A phenylalanine on a helix of reactive intermediate/imine deaminase marks our site, with valines beside it and charged loops nearby. Our partner for this target is a 69-residue minibinder. Every structure and binding effect we discuss comes from computation, and none has been measured.

The target: MKKAVIRTEKGFLSPSPLSQAVRAGGLIFISGQVPVDSKTRQVVSEEFAVQTRFVLESLKGIMDAAGGSLSQIVKTTVFLTDMSRFEEMNQIYREYFPEEPPARTCIGVKELPRKSQVEMEAIALE

The starting binder: GRSNVRPLSPDELRDLARRVLADPGNGPLVLTGAVHLTRAAGKEFDPRKTAADWMADPEFRRLLEEFAQ

Folding the sequences together gives this model.
């Protein structure tokens, strides 16, 4: 399998053994984006809305660096630490996927890195 | 408002402001700037503003210029 790494400051730059995004097989696989400032290693804000926008802006930034757009995303997975925020997440999410949104899974989890309230991973077409 | 997010030093705020001005299309960076610079200036933060909304806000642009000094 042949792969190419995508890396941009418009997305979360993790120190962990992972690529921010990988292009392979006609697809782009985007690692889970967290609302964490890459320089300070802290969540950007305690506000859920800001965290959600940050993550969606990170997905957008990675797609921009790949030479594409959010419309090429075909699958997202949304992780929330508090499922009561599901509708608030939806309201912000639809600003980024207003038409023909990707397939989606949304699940509640116990904890996310750096006490993040939301994380999103994605799969896109090249 | 009260936050557990560590306040940035003056040098960090200046660097952040300069980075936002240099790359205003970087949505995550713009949101980071909005959070930290409004906090540092004692201004209210509107969590509903998008990155584009922040860059269109003349008060935010003034904050960026002030902190970038």
């Amino acid at each position: 399998m042949k792969k190419a790494v995508i890396r941009t400051e418009k997305g979360f730059l993790s120190p962990s053994p992972l690529s921010q995004a990988v292009r392979a097989g006609g697809l782009i696989f985007i690692s889970g984006q967290v609302p964490v400032d890459s320089k300070t290693r802290q969540v950007v804000s305690e506000e859920f809305a800001v965290q959600t926008r940050f993550v969606l802006e990170s997905l957008k930034g990675i797609m921009d660096a790949a030479g594409g757009s959010l419309s090429q995303i075909v699958k997202t997975t949304v992780f929330l630490t508090d499922m009561s925020r599901f509708e608030e997440m939806n309201q912000i999410y639809r600003e980024y996927f207003p038409e023909e949104p990707p397939a989606r899974t949304c699940i509640g989890v116990k904890e996310l890195p750096r006490k993040s309230q939301v994380e999103m991973e994605a799969i896109a077409l090249e | 408002g009260r936050s557990n997010v560590r306040p940035l030093s003056p040098d960090e705020l200046r660097d952040l402001a300069r980075r936002v001005l240099a790359d205003p299309g970087n949505g995550p960076l713009v949101l980071t700037g909005a959070v930290h610079l409004t906090r540092a200036a004692g201004k209210e933060f509107d969590p509903r503003k998008t990155a584009a909304d922040w860059m269109a806000d003349p008060e935010f642009r003034r904050l960026l210029e002030e902190f970038a000094q």

At the outset, the binder's second helix lies against the target's Val44 and Phe54, while its N-terminal loop runs along target residues Gln42 to Glu46. Each variant carries swaps in the binder and is compared with the parent, the best design so far.

## Position 2

Arg2→Ser ranks far worse. The arginine only grazes the target's Glu46; the serine instead brushes target Lys60 and Asp64, and binder Val5 leaves target Ser45. The loop seems to shift, though such faint contacts hardly explain so large a drop.

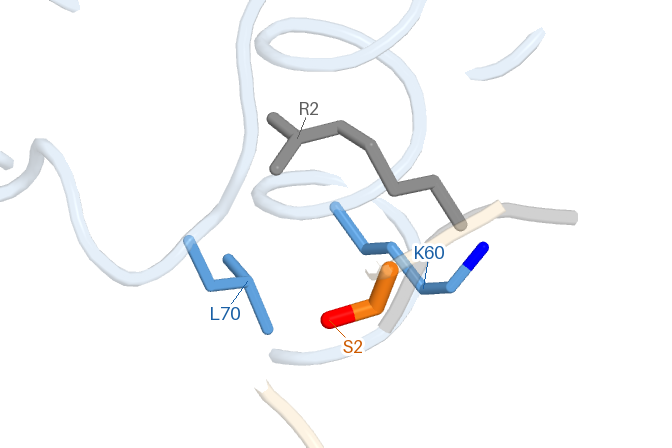
Arg2→Ser near target Lys60 and Leu70, with the old binder laid onto the new pose; in close-ups, old side chains are gray, new ones orange and target residues blue. The close-ups each come from a single predicted structure, whose polar contacts are dashed; only those that persist from model to model count as bonds in the text.

## Positions 3, 6, 19 and 47

With Ser3→Glu + Arg6→Gly + Arg19→Asn + Pro47→Glu, the modelled interface deteriorates. Gly6 keeps the backbone hydrogen bond to target Gln42, and Asn19 removes a like-charge pairing with target Lys39. But both new glutamates sit near target glutamates, and binder Asn4 loses its hydrogen bonds to target Glu46. Repulsion may contribute, though no swap is isolated.

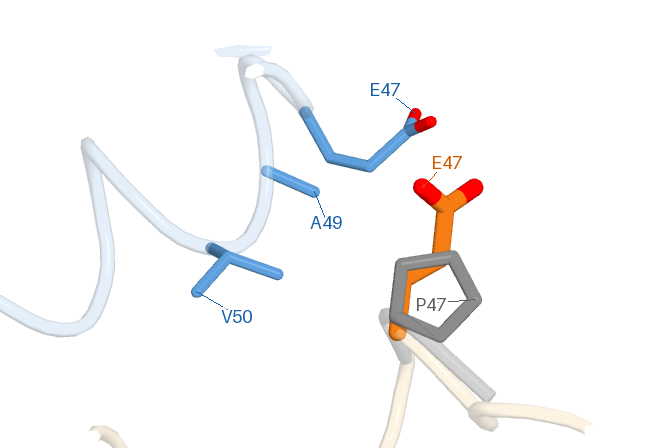
Pro47→Glu with target Glu47, Ala49 and Val50.

## Position 8

Leu8→Val is predicted to impair binding severely. The loop leucine just reaches target Thr40, and the variant has no reliable placement. Valine, shorter and branched near the backbone, may support the loop less well.

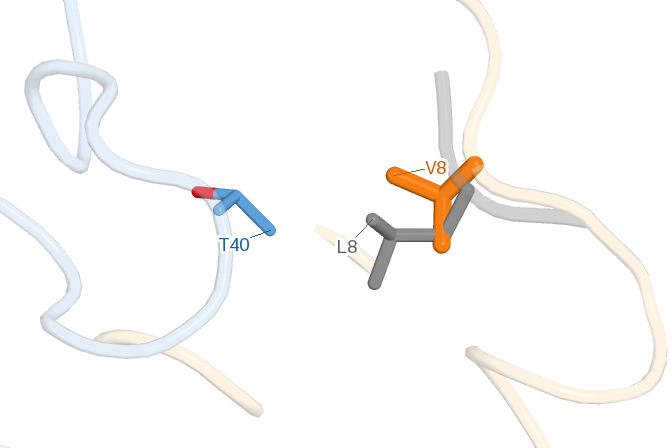
Leu8→Val beside target Thr40, laid onto the parent's pose.

## Positions 2, 4, 23 and 31

Arg2→Met + Asn4→Tyr + Asp23→Asn + Leu31→Gln ranks far below the parent, and its position on the target is uncertain. The swaps replace both the asparagine that hydrogen-bonds to target Glu46 and the leucine resting on target Arg53 and Phe54. Either loss could matter.

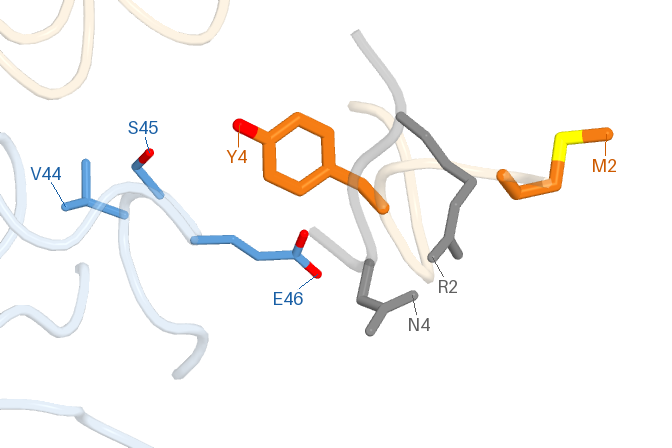
Asn4→Tyr and Arg2→Met near target Val44, Ser45 and Glu46, laid onto the parent's pose.

## Position 15

Asp15→Glu leaves the ranking about level. In the first helix, the aspartate skims target Lys39, while the longer glutamate finds no consistent partner. That contact appears dispensable, and we keep the parent.

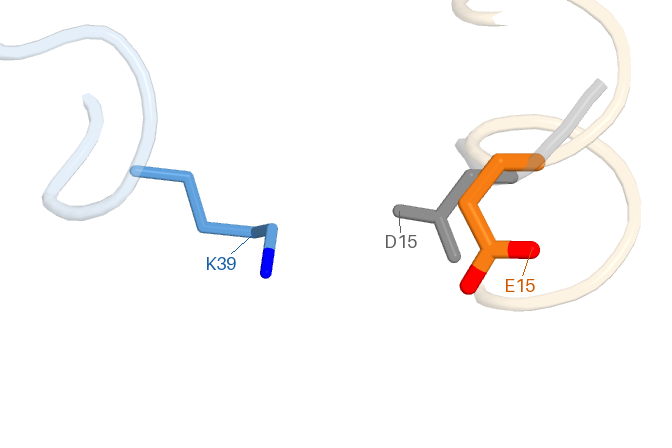
Asp15→Glu with target Lys39.

## Positions 19, 26, 32 and 48

Under Arg19→Tyr + Asn26→Asp + Thr32→Tyr + Arg48→Tyr, the modelled interface deteriorates sharply, leaving no dependable arrangement. In the parent, these positions meet target Lys39, Lys10, Val44 and Arg53, respectively. A bulky ring replacing the small Thr32 might crowd the interface, but the other swaps could equally be responsible.

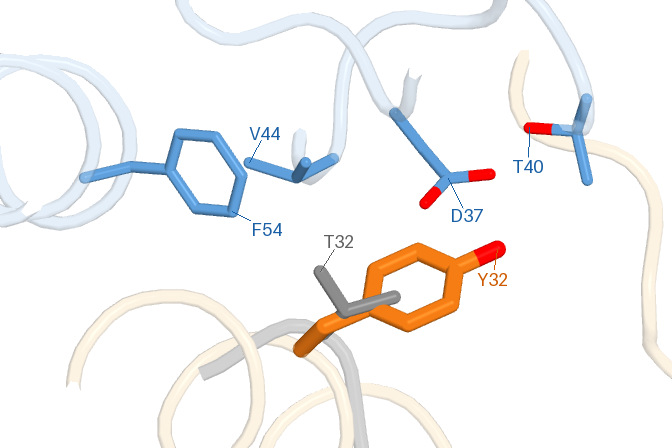
Thr32→Tyr with target Asp37, Thr40, Val44 and Phe54.

## Position 23

Asp23→Asn, now alone, is predicted to leave binding essentially unchanged. Neutralizing this loop residue costs only a faint contact with target Lys10, so it probably did not drive the earlier four-swap decline.

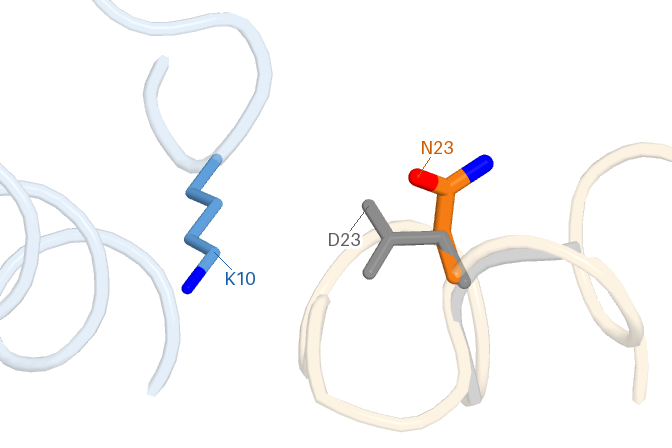
Asp23→Asn with target Lys10.

## Position 5

For Val5→His, the ranking is far worse. Valine nestles against target Val43 and Ser45, whereas the histidine variant cannot be placed with confidence. A larger, polar ring plausibly fits this spot poorly.

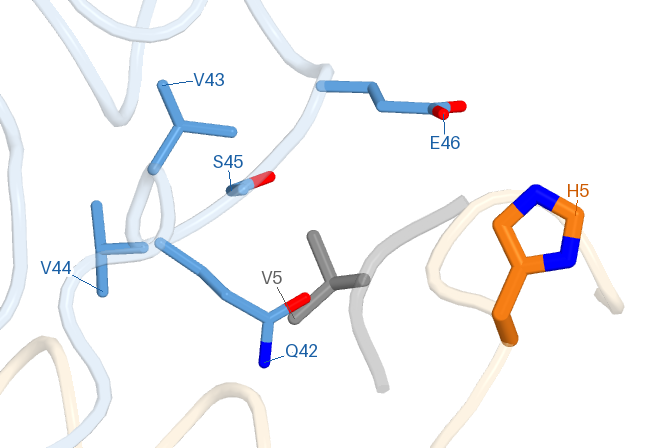
Val5→His along target Gln42 to Glu46, laid onto the parent's pose.

## Position 7

Pro7→Asp greatly impairs predicted binding. The proline has no lasting target contact, yet the variant lacks a trustworthy pose. Contacts cannot explain this; perhaps proline's rigid ring holds the loop in shape.

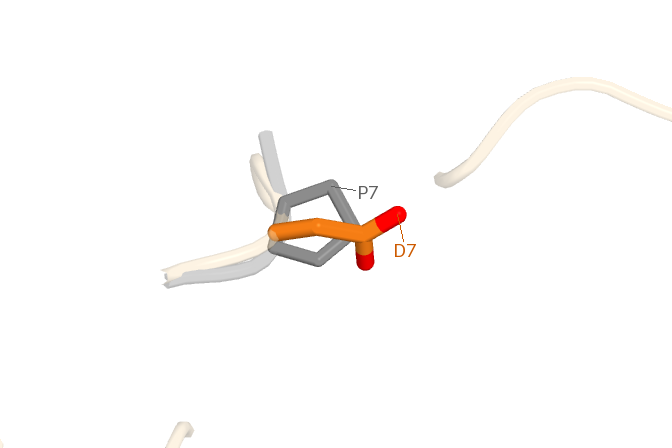
Pro7→Asp laid onto the parent's pose, with no target residue close enough to draw.

## Position 28

Pro28→Val ranks about the same as the parent. On the second helix, both residues lie against target Phe54, Glu57 and Ser58. Valine adds target Lys10, while binder Val5 slips off target Ser45. Either compact, nonpolar side chain seems to serve, and proline stays.

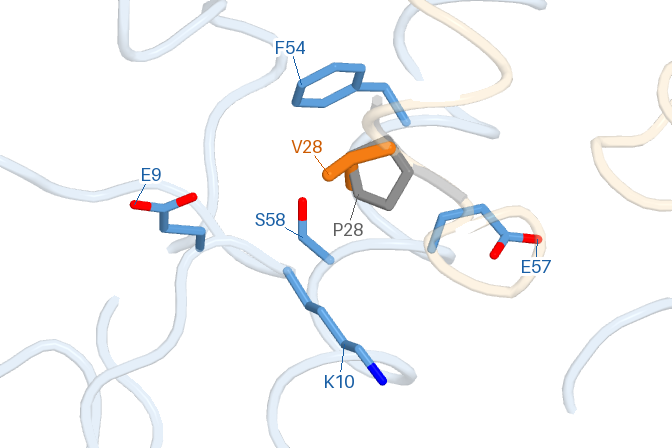
Pro28→Val with target Glu9, Lys10, Phe54, Glu57 and Ser58.

## Position 50

With Thr50→Ser, the modelled interface improves. This loop threonine lightly touches target Arg53 and Glu95; serine keeps the hydroxyl, sheds a methyl group and brushes only Arg53. No new contact accounts for the gain. This variant becomes the parent.

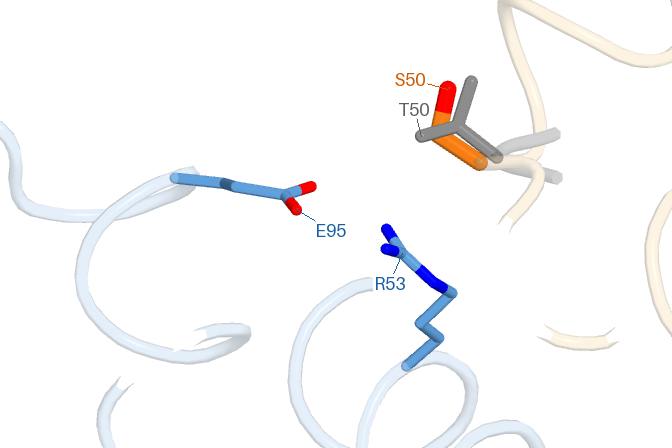
Thr50→Ser with target Arg53 and Glu95.

## Positions 26, 31, 45 and 48

Asn26→Ser + Leu31→Gln + Phe45→Asn + Arg48→Phe ranks far worse. Gln31 retains target Arg53 but loses Phe54, while Ser26 and Asn45 loosen their contacts with target Lys10 and Val50. Phe48 keeps the backbone hydrogen bond to target Arg53 and adds packing against Ala49. Trading two hydrophobic side chains for polar ones is a plausible cause, though unproven.

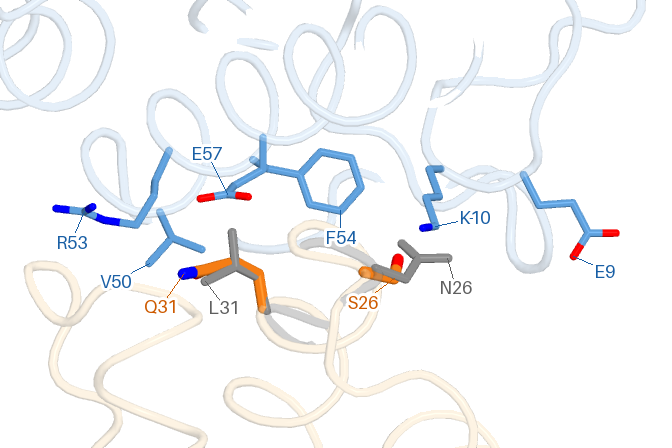
Leu31→Gln and Asn26→Ser with target Glu9, Lys10, Val50, Arg53, Phe54 and Glu57.

## Positions 2, 4, 18 and 45

Arg2→Ser + Asn4→Ser + Arg18→Gln + Phe45→Leu is predicted to improve binding. Ser4 preserves both backbone and side-chain hydrogen bonding to target Glu46, with less packing. Leu45 only skims target Ser45 and Val50, and neither Ser2 nor Gln18 holds a contact. The contacts do not reveal which swap helps. Notice that Arg2→Ser fared badly alone, so its effect seems to depend on context. All four swaps carry forward.

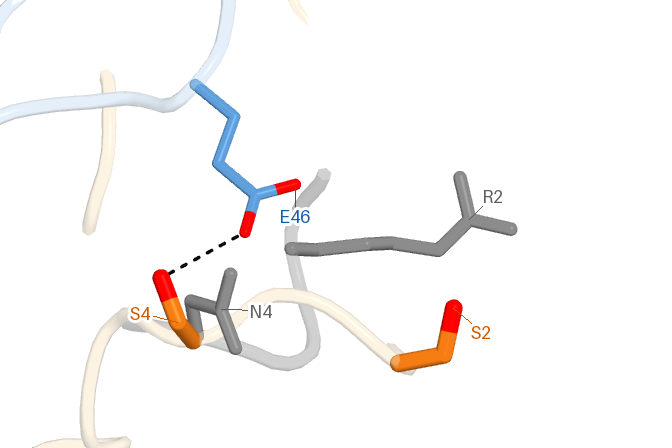
Asn4→Ser and Arg2→Ser with target Glu46.

## Position 29

Leu29→Ala ranks better and gives us a new parent. Neither side chain steadily touches the target, but other contacts change. Binder Arg19 trades its like-charge pairing with target Lys39 for a salt bridge to Asp37. Binder Thr32 leaves target Val44 to hydrogen-bond with the same aspartate, and binder Leu8 settles against target Thr40. Removing bulk from the second helix may let the binder reseat itself.

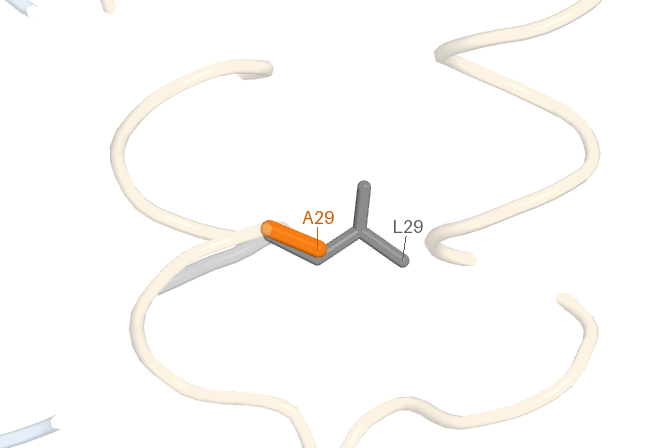
Leu29→Ala, with no target residue close enough to draw.

## Positions 4, 32, 35 and 41

The modelled interface deteriorates greatly with Ser4→Leu + Thr32→Ala + Val35→Ile + Ala41→Glu. Leu4 lies against target Val43, Glu46 and Lys115, Ile35 adds target Val50, and Glu41 finds no steady partner. However, the hydrogen bonds from positions 4 and 32 vanish, along with binder Arg19's salt bridge and Leu8's packing. Added hydrophobic contact apparently cannot make up for those losses.

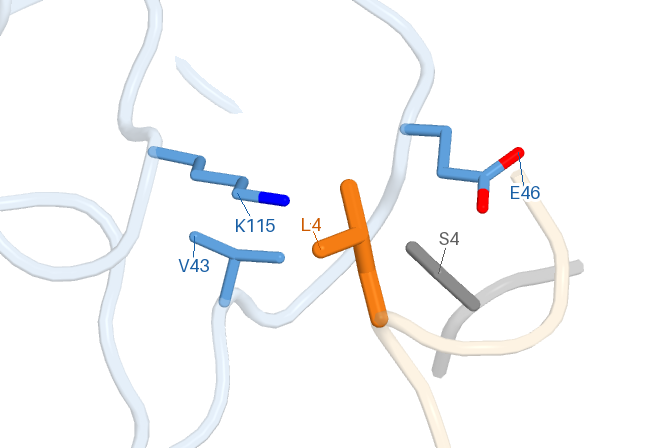
Ser4→Leu with target Val43, Glu46 and Lys115.

## Position 8 again

Leu8→Phe is predicted to impair binding. The ring still rests on target Thr40, but binder Thr32 abandons target Asp37 for Val44, and binder Arg19 again faces the like charge of target Lys39. A new salt bridge between binder Asp23 and target Lys10 seems insufficient compensation. With valine also faring worse, leucine's shape appears to matter.

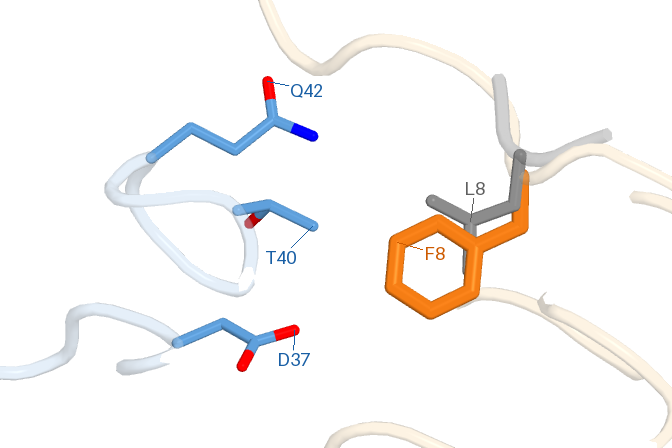
Leu8→Phe with target Asp37, Thr40 and Gln42.

## What the target asks for

The best design overall carries Arg2→Ser + Asn4→Ser + Arg18→Gln + Leu29→Ala + Phe45→Leu + Thr50→Ser. It ranks far better than the start, and its interface is predicted with confidence.

The final binder: GSSSVRPLSPDELRDLAQRVLADPGNGPAVLTGAVHLTRAAGKELDPRKSAADWMADPEFRRLLEEFAQ

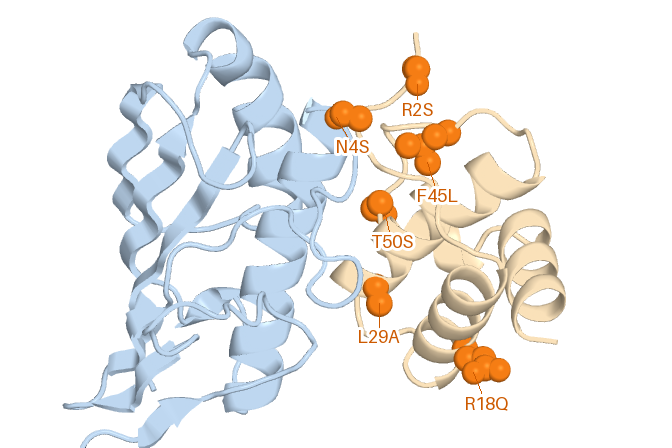
The final complex, with the target pale blue, the binder pale orange and side chains that differ from the start as orange spheres.

The predictions favor a nonpolar face on the binder's second helix: proline or valine at 28 and leucine at 31 against target Phe54, with Val35 against target Val44. Around it, they favor polar partners for two target acids: a small hydrogen-bonding residue at 4 for Glu46, and Arg19 with Thr32 for Asp37. That last pairing emerges with alanine at 29.

Binder positions 6 and 48 hydrogen-bond to target Gln42 and Arg53 through the backbone, and those bonds survive a change of side chain. The N-terminal loop is otherwise sensitive, and the models prefer it with Val5, Pro7 and Leu8 intact.

On the more tentative evidence of combined swaps, the predictions discourage polar residues at 31 and 45, a bulky ring at 32, new acids beside the target's glutamates, and exchanging the hydrogen bonds to target Asp37 and Glu46 for hydrophobic bulk.